Side-chain swaps in a minibinder against a Halobacteriovorax marinus peptidase-domain protein

The surface covered by the binder was a largely hydrophobic helix, bordered by a tyrosine from a strand and by basic residues in a loop. It belonged to the peptidase S24/S26A/S26B/S26C domain-containing protein of Halobacteriovorax marinus, and the binder was a helical minibinder of 84 residues.

Target sequence: MNIQNNEIDLGMAKKLLSSKGEFEINILSNSMSPLFKKGDRLKIIEVKEDLKRYDIIVFLRDGKFVVHYIWRINGVSKKSFITRSLENPHEDELPVQKSEVLGILKDVQLSMSKKIYLSLRYGI

Starting binder sequence: SAEEANQAFIQLLRDIIALLKTLLAKVLVIVNKLRGKLQKMIANGEEGTDDYKTTYREFDEWNRLAVRISTIIEIMQDEIAKRQ

Here is the predicted structure of the unmutated complex.
Amino acid sequence: MNIQNNEIDLGMAKKLLSSKGEFEINILSNSMSPLFKKGDRLKIIEVKEDLKRYDIIVFLRDGKFVVHYIWRINGVSKKSFITRSLENPHEDELPVQKSEVLGILKDVQLSMSKKIYLSLRYGI
Amino acid sequence: SAEEANQAFIQLLRDIIALLKTLLAKVLVIVNKLRGKLQKMIANGEEGTDDYKTTYREFDEWNRLAVRISTIIEIMQDEIAKRQ
Repeated sequence: MNIQNNEIDLGMAKKLLSSKGEFEINILSNSMSPLFKKGDRLKIIEVKEDLKRYDIIVFLRDGKFVVHYIWRINGVSKKSFITRSLENPHEDELPVQKSEVLGILKDVQLSMSKKIYLSLRYGI
Repeated sequence: SAEEANQAFIQLLRDIIALLKTLLAKVLVIVNKLRGKLQKMIANGEEGTDDYKTTYREFDEWNRLAVRISTIIEIMQDEIAKRQ
């Protein structure tokens, strides 16, 4: 699935999410282990408020939905985000544009202790 | 009860935040003094000297500590807000 532009698929997913309020996705990798792992089913809801650091977002990349957390928010525009997974010691290489975001996880979030740990380990 | 445990945890976080704010204030005094010293060195054409580089490194270390303390305070404040 190497579709350079999946705006139709993302648009359909956003429309479905808006009409149903939530839907489930299957997690395809262990990148956020142990918070969740391959095979888990997680609920997604619409982004209703400004996205914040540590929010776990679902975004489209290379025809697949990726579920990572926000590490930094770029500039005054707030139109792009630098994300991280829990397994990778480095930031994700490509910024996530707001337009690529499908939604945010409903019932899963980083704990306070995990946020503190991440802030200390990877810095500002 | 579960609510009593939640309120006790919130109070613990508030107490820790108060201690961190006191520590942050002390660290910021140091940061501001070093920033002032750096500004004077720049005005005197001393940028690039070994003294300037040493002072800048010290400022950077203290400033990074201040940012870390501030970040932890924010995370704890957000947790309190979610629990209320």

All structures and effects on binding were computed from predictions of the complex, and none was measured. In the starting model, the binder's second helix supplied most of the interface. Its V67 rested on target I124, I72 on target I116, and I75 on target Y54, K115 and I116. Binder M76 and E79, with L13 from the first helix, gathered around target M112. Binder D78 formed salt bridges with target K52 and K115, while binder K82 hydrogen-bonded to target Q109 and lay near the like-charged K115. Each mutant was made from, and compared with, the best design up to that point, called the template.

Carrying I72M, the binder was predicted to be greatly impaired in binding relative to the template, here the starting design. Isoleucine had fitted against target I116, whereas with methionine the binder could not be placed reliably on the target. Both side chains are hydrophobic, which suggested that the compact, branched shape of isoleucine mattered. The swap was dropped.

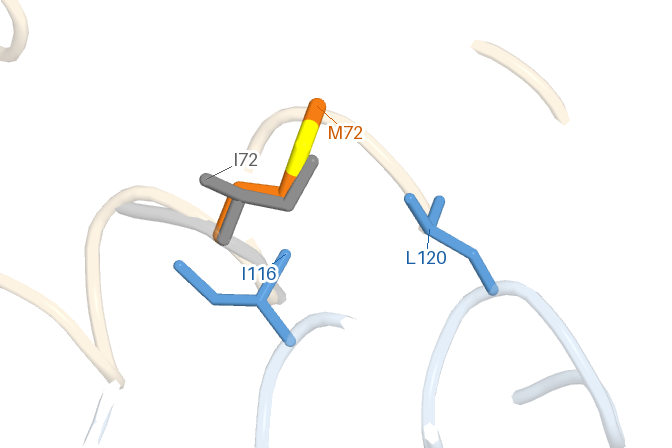
The I72M swap beside target I116 and L120, with the old side chain in gray, the new one in orange and target residues in blue. Each close-up shows one of several predicted models, with close polar atoms joined by dashes; the discussion ignores those that don't recur across predictions.

In terms of predicted binding, the E79M mutant was severely impaired. Glutamate, near the end of the second helix, had lain against target M112, and its replacement left the docking uncertain. Methionine might seem a natural partner for another methionine, but glutamate can offer its methylene groups for contact while keeping a charged tip in water. The template kept E79.

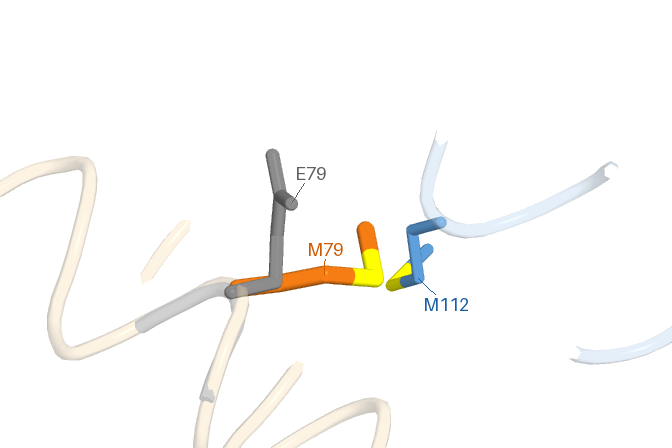
The E79M mutant laid onto the template's pose, with target M112.

The sequence containing L13A was expected to bind the target far more loosely. Leucine had reached from the first helix to target M112, and the alanine mutant had no well-defined bound arrangement. A methyl group probably could not span that distance, and the truncation may also have loosened the packing between the binder's helices. Leucine was retained.

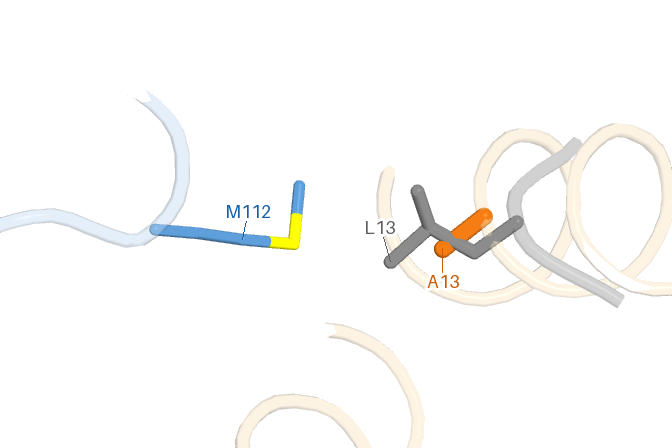
The L13A swap and target M112.

With E79W, the binder fell far below the template in modelled binding. The contact of glutamate with target M112 gave way to a complex that could not be predicted with confidence. Since a large aromatic ring also failed here, extra hydrophobic surface seemed no substitute for the acidic side chain. The template was unchanged.

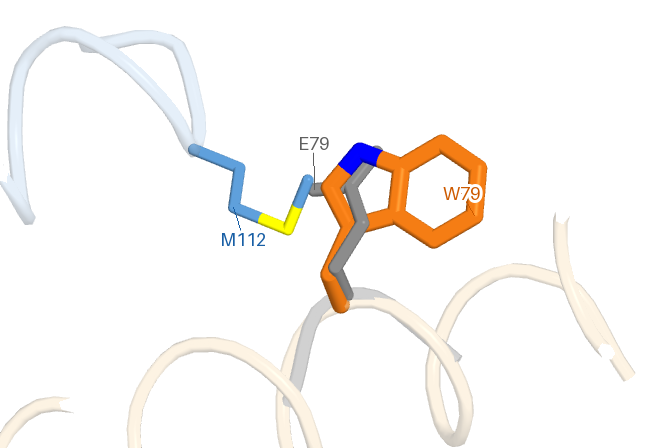
The E79W swap next to target M112.

Computed binding improved for the R68V mutant. Arginine, in the second helix, had only grazed target L120, whereas valine settled against target G123, although binder V67 lost its contact with target I124. Glycine has no side chain and leaves the backbone exposed, which plausibly suited a short nonpolar partner better than a long charged one. This mutant became the template.

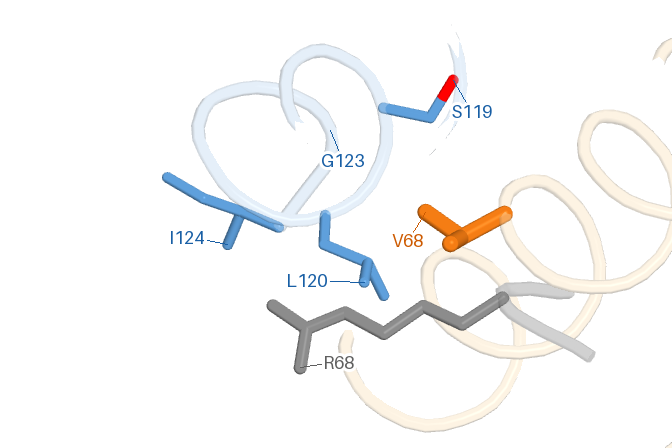
The R68V swap with target S119, L120, G123 and I124.

The sequence containing D78N was predicted to bind more loosely. In the template, this second-helix aspartate formed a salt bridge with target K52. Asparagine made no lasting contact with the target, and binder I75 also came away from target Y54. Because the amide is close to aspartate in size, the loss of negative charge was the likely cause. The swap was discarded.

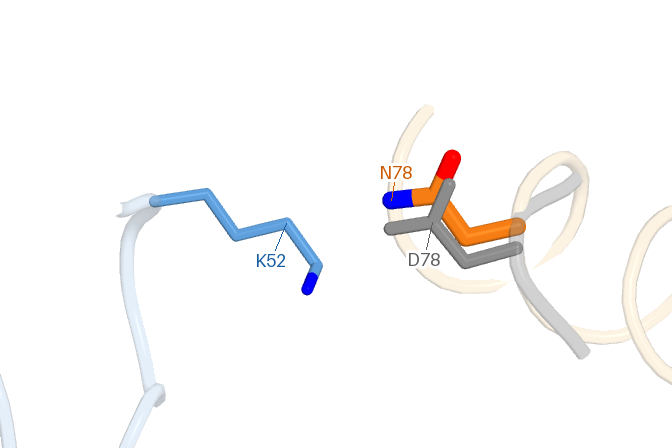
The D78N swap near target K52.

Carrying L65I, the binder was about level with the template in predicted binding. Leucine, in the second helix, had merely brushed target I124. Isoleucine had no persistent target contact, while binder V68 gained one with target S119. The position appeared to tolerate a hydrophobic isomer, but without a clear gain the template kept leucine.

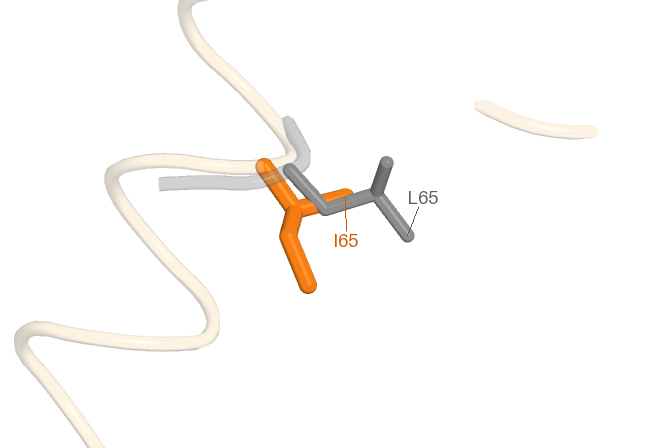
The L65I swap, with no target residue close enough to be drawn.

As to binding, the E79H mutant was computed to be much impaired. Where glutamate had leaned on target M112, histidine yielded no dependable binding mode. Methionine, tryptophan and histidine differ in size and polarity but all lack a negative charge. The carboxylate may therefore have helped near this basic part of the target, or stabilized the binder's helix, although it showed no salt bridge to the target. E79 stayed.

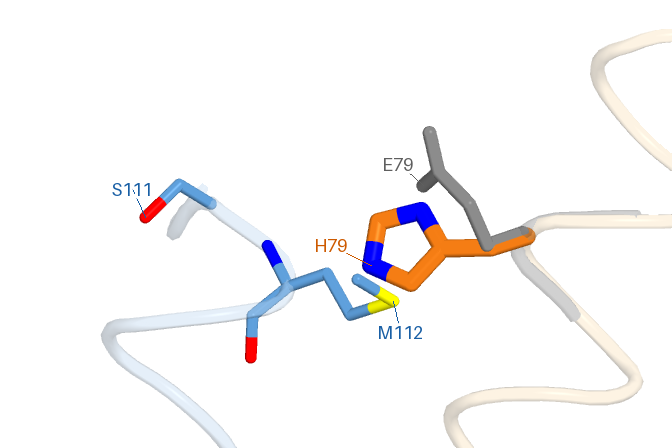
The E79H mutant laid onto the template's pose, with target S111 and M112.

The sequence containing I42E was modelled as binding the target more tightly. Position 42 lay in the first helix, and neither isoleucine nor glutamate there was in sustained contact with the target, so the contacts did not explain the gain. An effect on the binder's fold or net charge was possible. I42E joined R68V in the template.

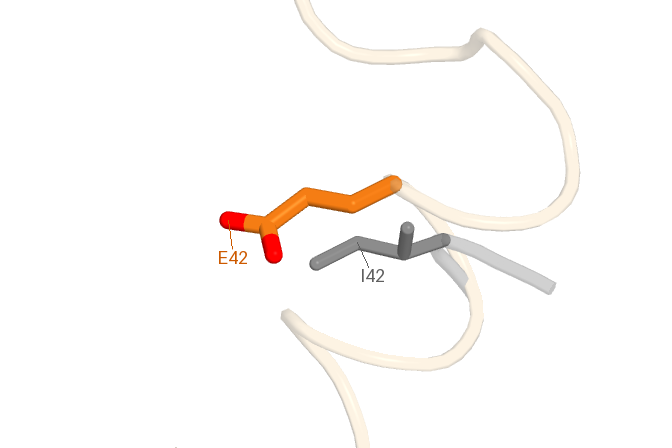
The I42E swap, with no target residue near enough to show.

With I72L, the binder was expected to bind less well than the template. Isoleucine now touched both target I116 and L120, and leucine kept only I116. Moving the branch point one carbon outward apparently spoiled the fit against the target helix, in line with the shape preference suggested by methionine. Isoleucine was retained.

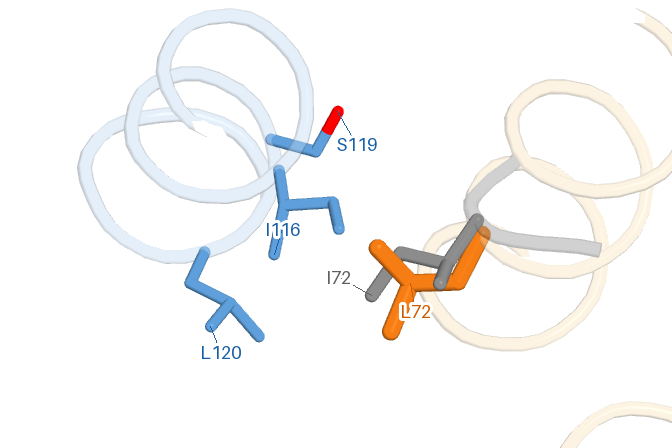
The I72L swap with target I116, S119 and L120.

Predicted binding was impaired in the T71V mutant. Threonine, in the second helix, had made glancing contact with target R53, Y54 and S119. Valine skimmed only R53 and S119, and binder V67 regained its contact with target I124. The swap replaced a hydroxyl with a methyl group, probably a poorer match for neighbors that all carry polar groups. It was not kept.

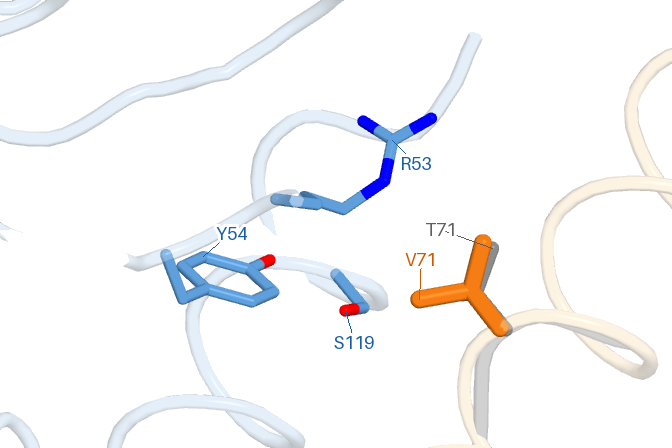
The T71V swap among target R53, Y54 and S119.

The sequence containing R64V was computed to bind far more loosely. Arginine, in the second helix, had only lightly touched target G123 and I124, yet with valine the binder found no convincing position on the target. Such slight contacts did not account for so large a loss, and a role in supporting the binder's own helix remained conjecture. The template kept R64.

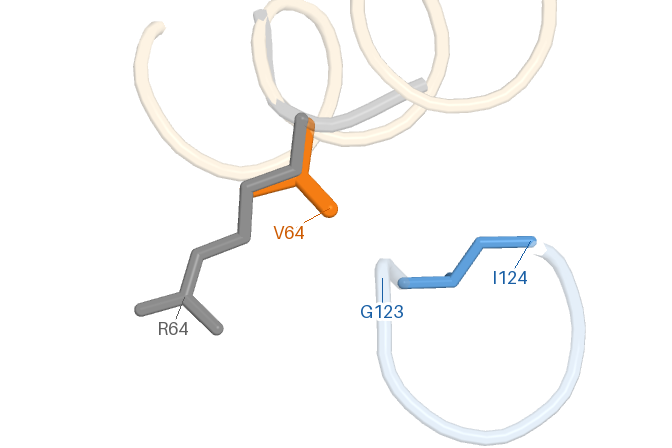
The R64V mutant laid onto the template's pose, with target G123 and I124.

Carrying E61R, the binder surpassed the template in predicted binding. Neither residue at this second-helix position engaged the target consistently, leaving the gain unexplained by contacts. The swap shifted charge in the opposite direction from I42E, so a simple preference in net charge could not account for both. E61R was carried forward with R68V+I42E.

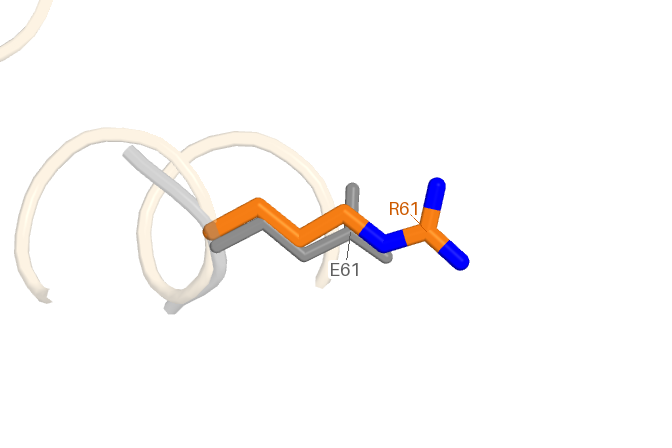
The E61R swap, with no target residue within drawing range.

Modelled binding was strongly impaired in the V68N mutant. Valine had nestled against target G123 and I124, whereas asparagine left the placement of the binder unresolved. An amide is costly to remove from water without suitable hydrogen-bond partners. Taken with the earlier arginine, this suggested that the site favored a side chain that was nonpolar as well as small. Valine remained.

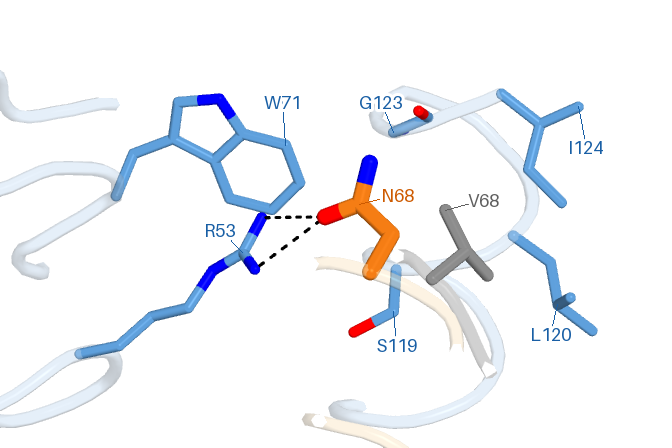
The V68N swap with nearby target residues, including S119, L120, G123 and I124.

The sequence containing L65Q was expected to bind much more loosely. The faint contact of leucine with target I124 disappeared, and although binder V67 picked up I124, glutamine itself had no stable target partner. These small shifts hardly explained the result. Because isoleucine had been tolerated, a hydrophobic residue here may have served the binder's own packing. The swap was rejected.

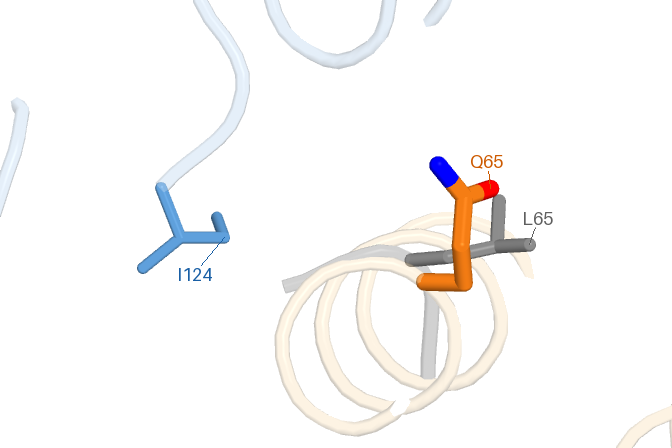
The L65Q swap beside target I124.

With I72F, the binder was far weaker than the template in computed binding. Phenylalanine kept the contacts of isoleucine with target I116 and L120 and added S119. Binder T71 also gained a contact with target I124, but binder V68 lost target G123. The bulky ring may have pushed the helix out of its preferred seating, so that wider contact did not mean a better fit. I72 was again retained.

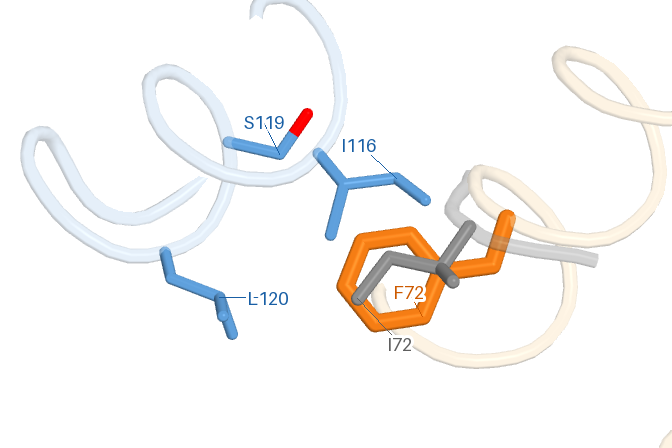
The I72F swap against target I116, S119 and L120.

In predicted binding, the T71D mutant was improved. Threonine had scarcely reached target R53, Y54 and S119. Aspartate pressed against R53 and Y54, formed a salt bridge with R53, and hydrogen-bonded to Y54 and S119. A carboxylate seemed well matched to this cluster of a positive charge and hydroxyl donors, consistent with the poorer result for valine. T71D entered the template.

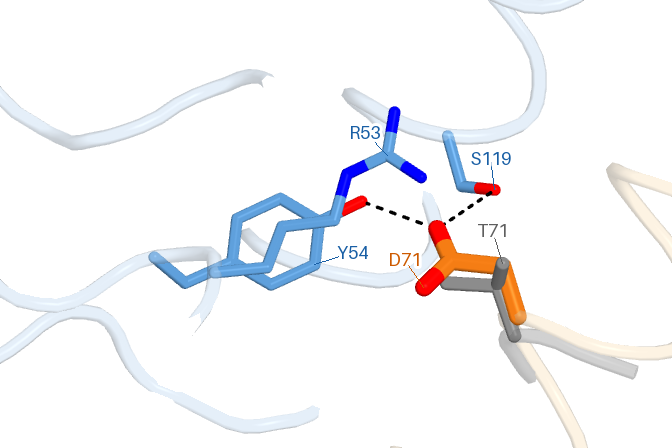
The T71D swap with target R53, Y54 and S119.

The sequence containing D78E was predicted to bind with roughly unchanged tightness. The salt bridge from aspartate to target K52 was replaced by glutamate lying against the same lysine. Set beside the loss with asparagine, this suggested that negative charge in the area mattered more than the exact geometry of the pair. The template kept aspartate.

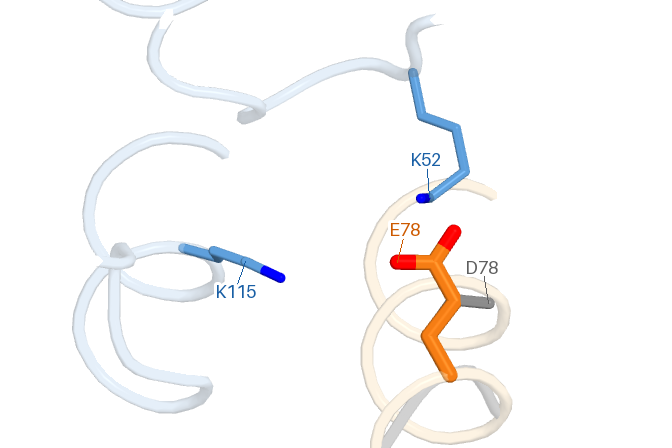
The D78E swap near target K52 and K115.

The best design overall was I42E+E61R+R68V+T71D, which had a confidently modelled interface and was predicted to bind far better than the starting design.

Final binder sequence: SAEEANQAFIQLLRDIIALLKTLLAKVLVIVNKLRGKLQKMEANGEEGTDDYKTTYREFDRWNRLAVVISDIIEIMQDEIAKRQ

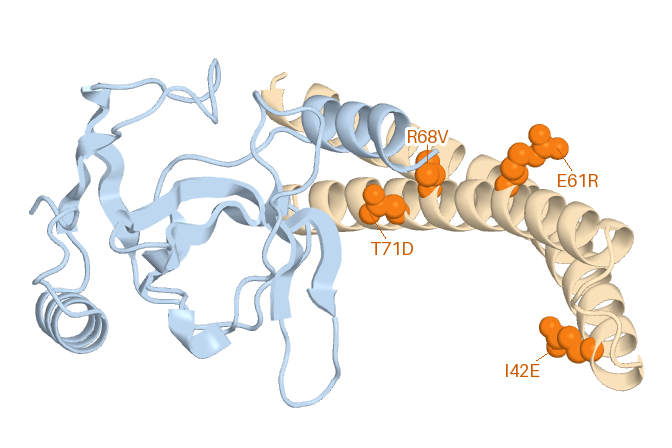
The whole final complex, with the target in pale blue, the binder in pale orange and the side chains of I42E+E61R+R68V+T71D as orange spheres.

For this target, the predictions favored a closely fitted hydrophobic strip with acidic residues along its edge. In the strip, binder V68 covered target L120, G123 and I124, binder I72 met target I116 and L120, and binder I75 spanned target Y54, M112, K115 and I116. Binder F9 and L13 closed in on target M112 from the first helix. Position 68 did best with a small nonpolar side chain, 72 with isoleucine and 13 with leucine rather than alanine, while F9 and I75 were never varied. At the edge, the predictions favored aspartate at binder 71, facing target R53, Y54 and S119, either acid at 78, facing target K52, and glutamate at 79, beside target M112.

They also favored binder E42, R61, R64 and leucine or isoleucine at 65, despite little or no direct contact. The changes to avoid were removing the charge at 78 or 79, reshaping or enlarging I72, shortening L13, placing a polar amide at 65 or 68, and introducing valine at 64 or 71.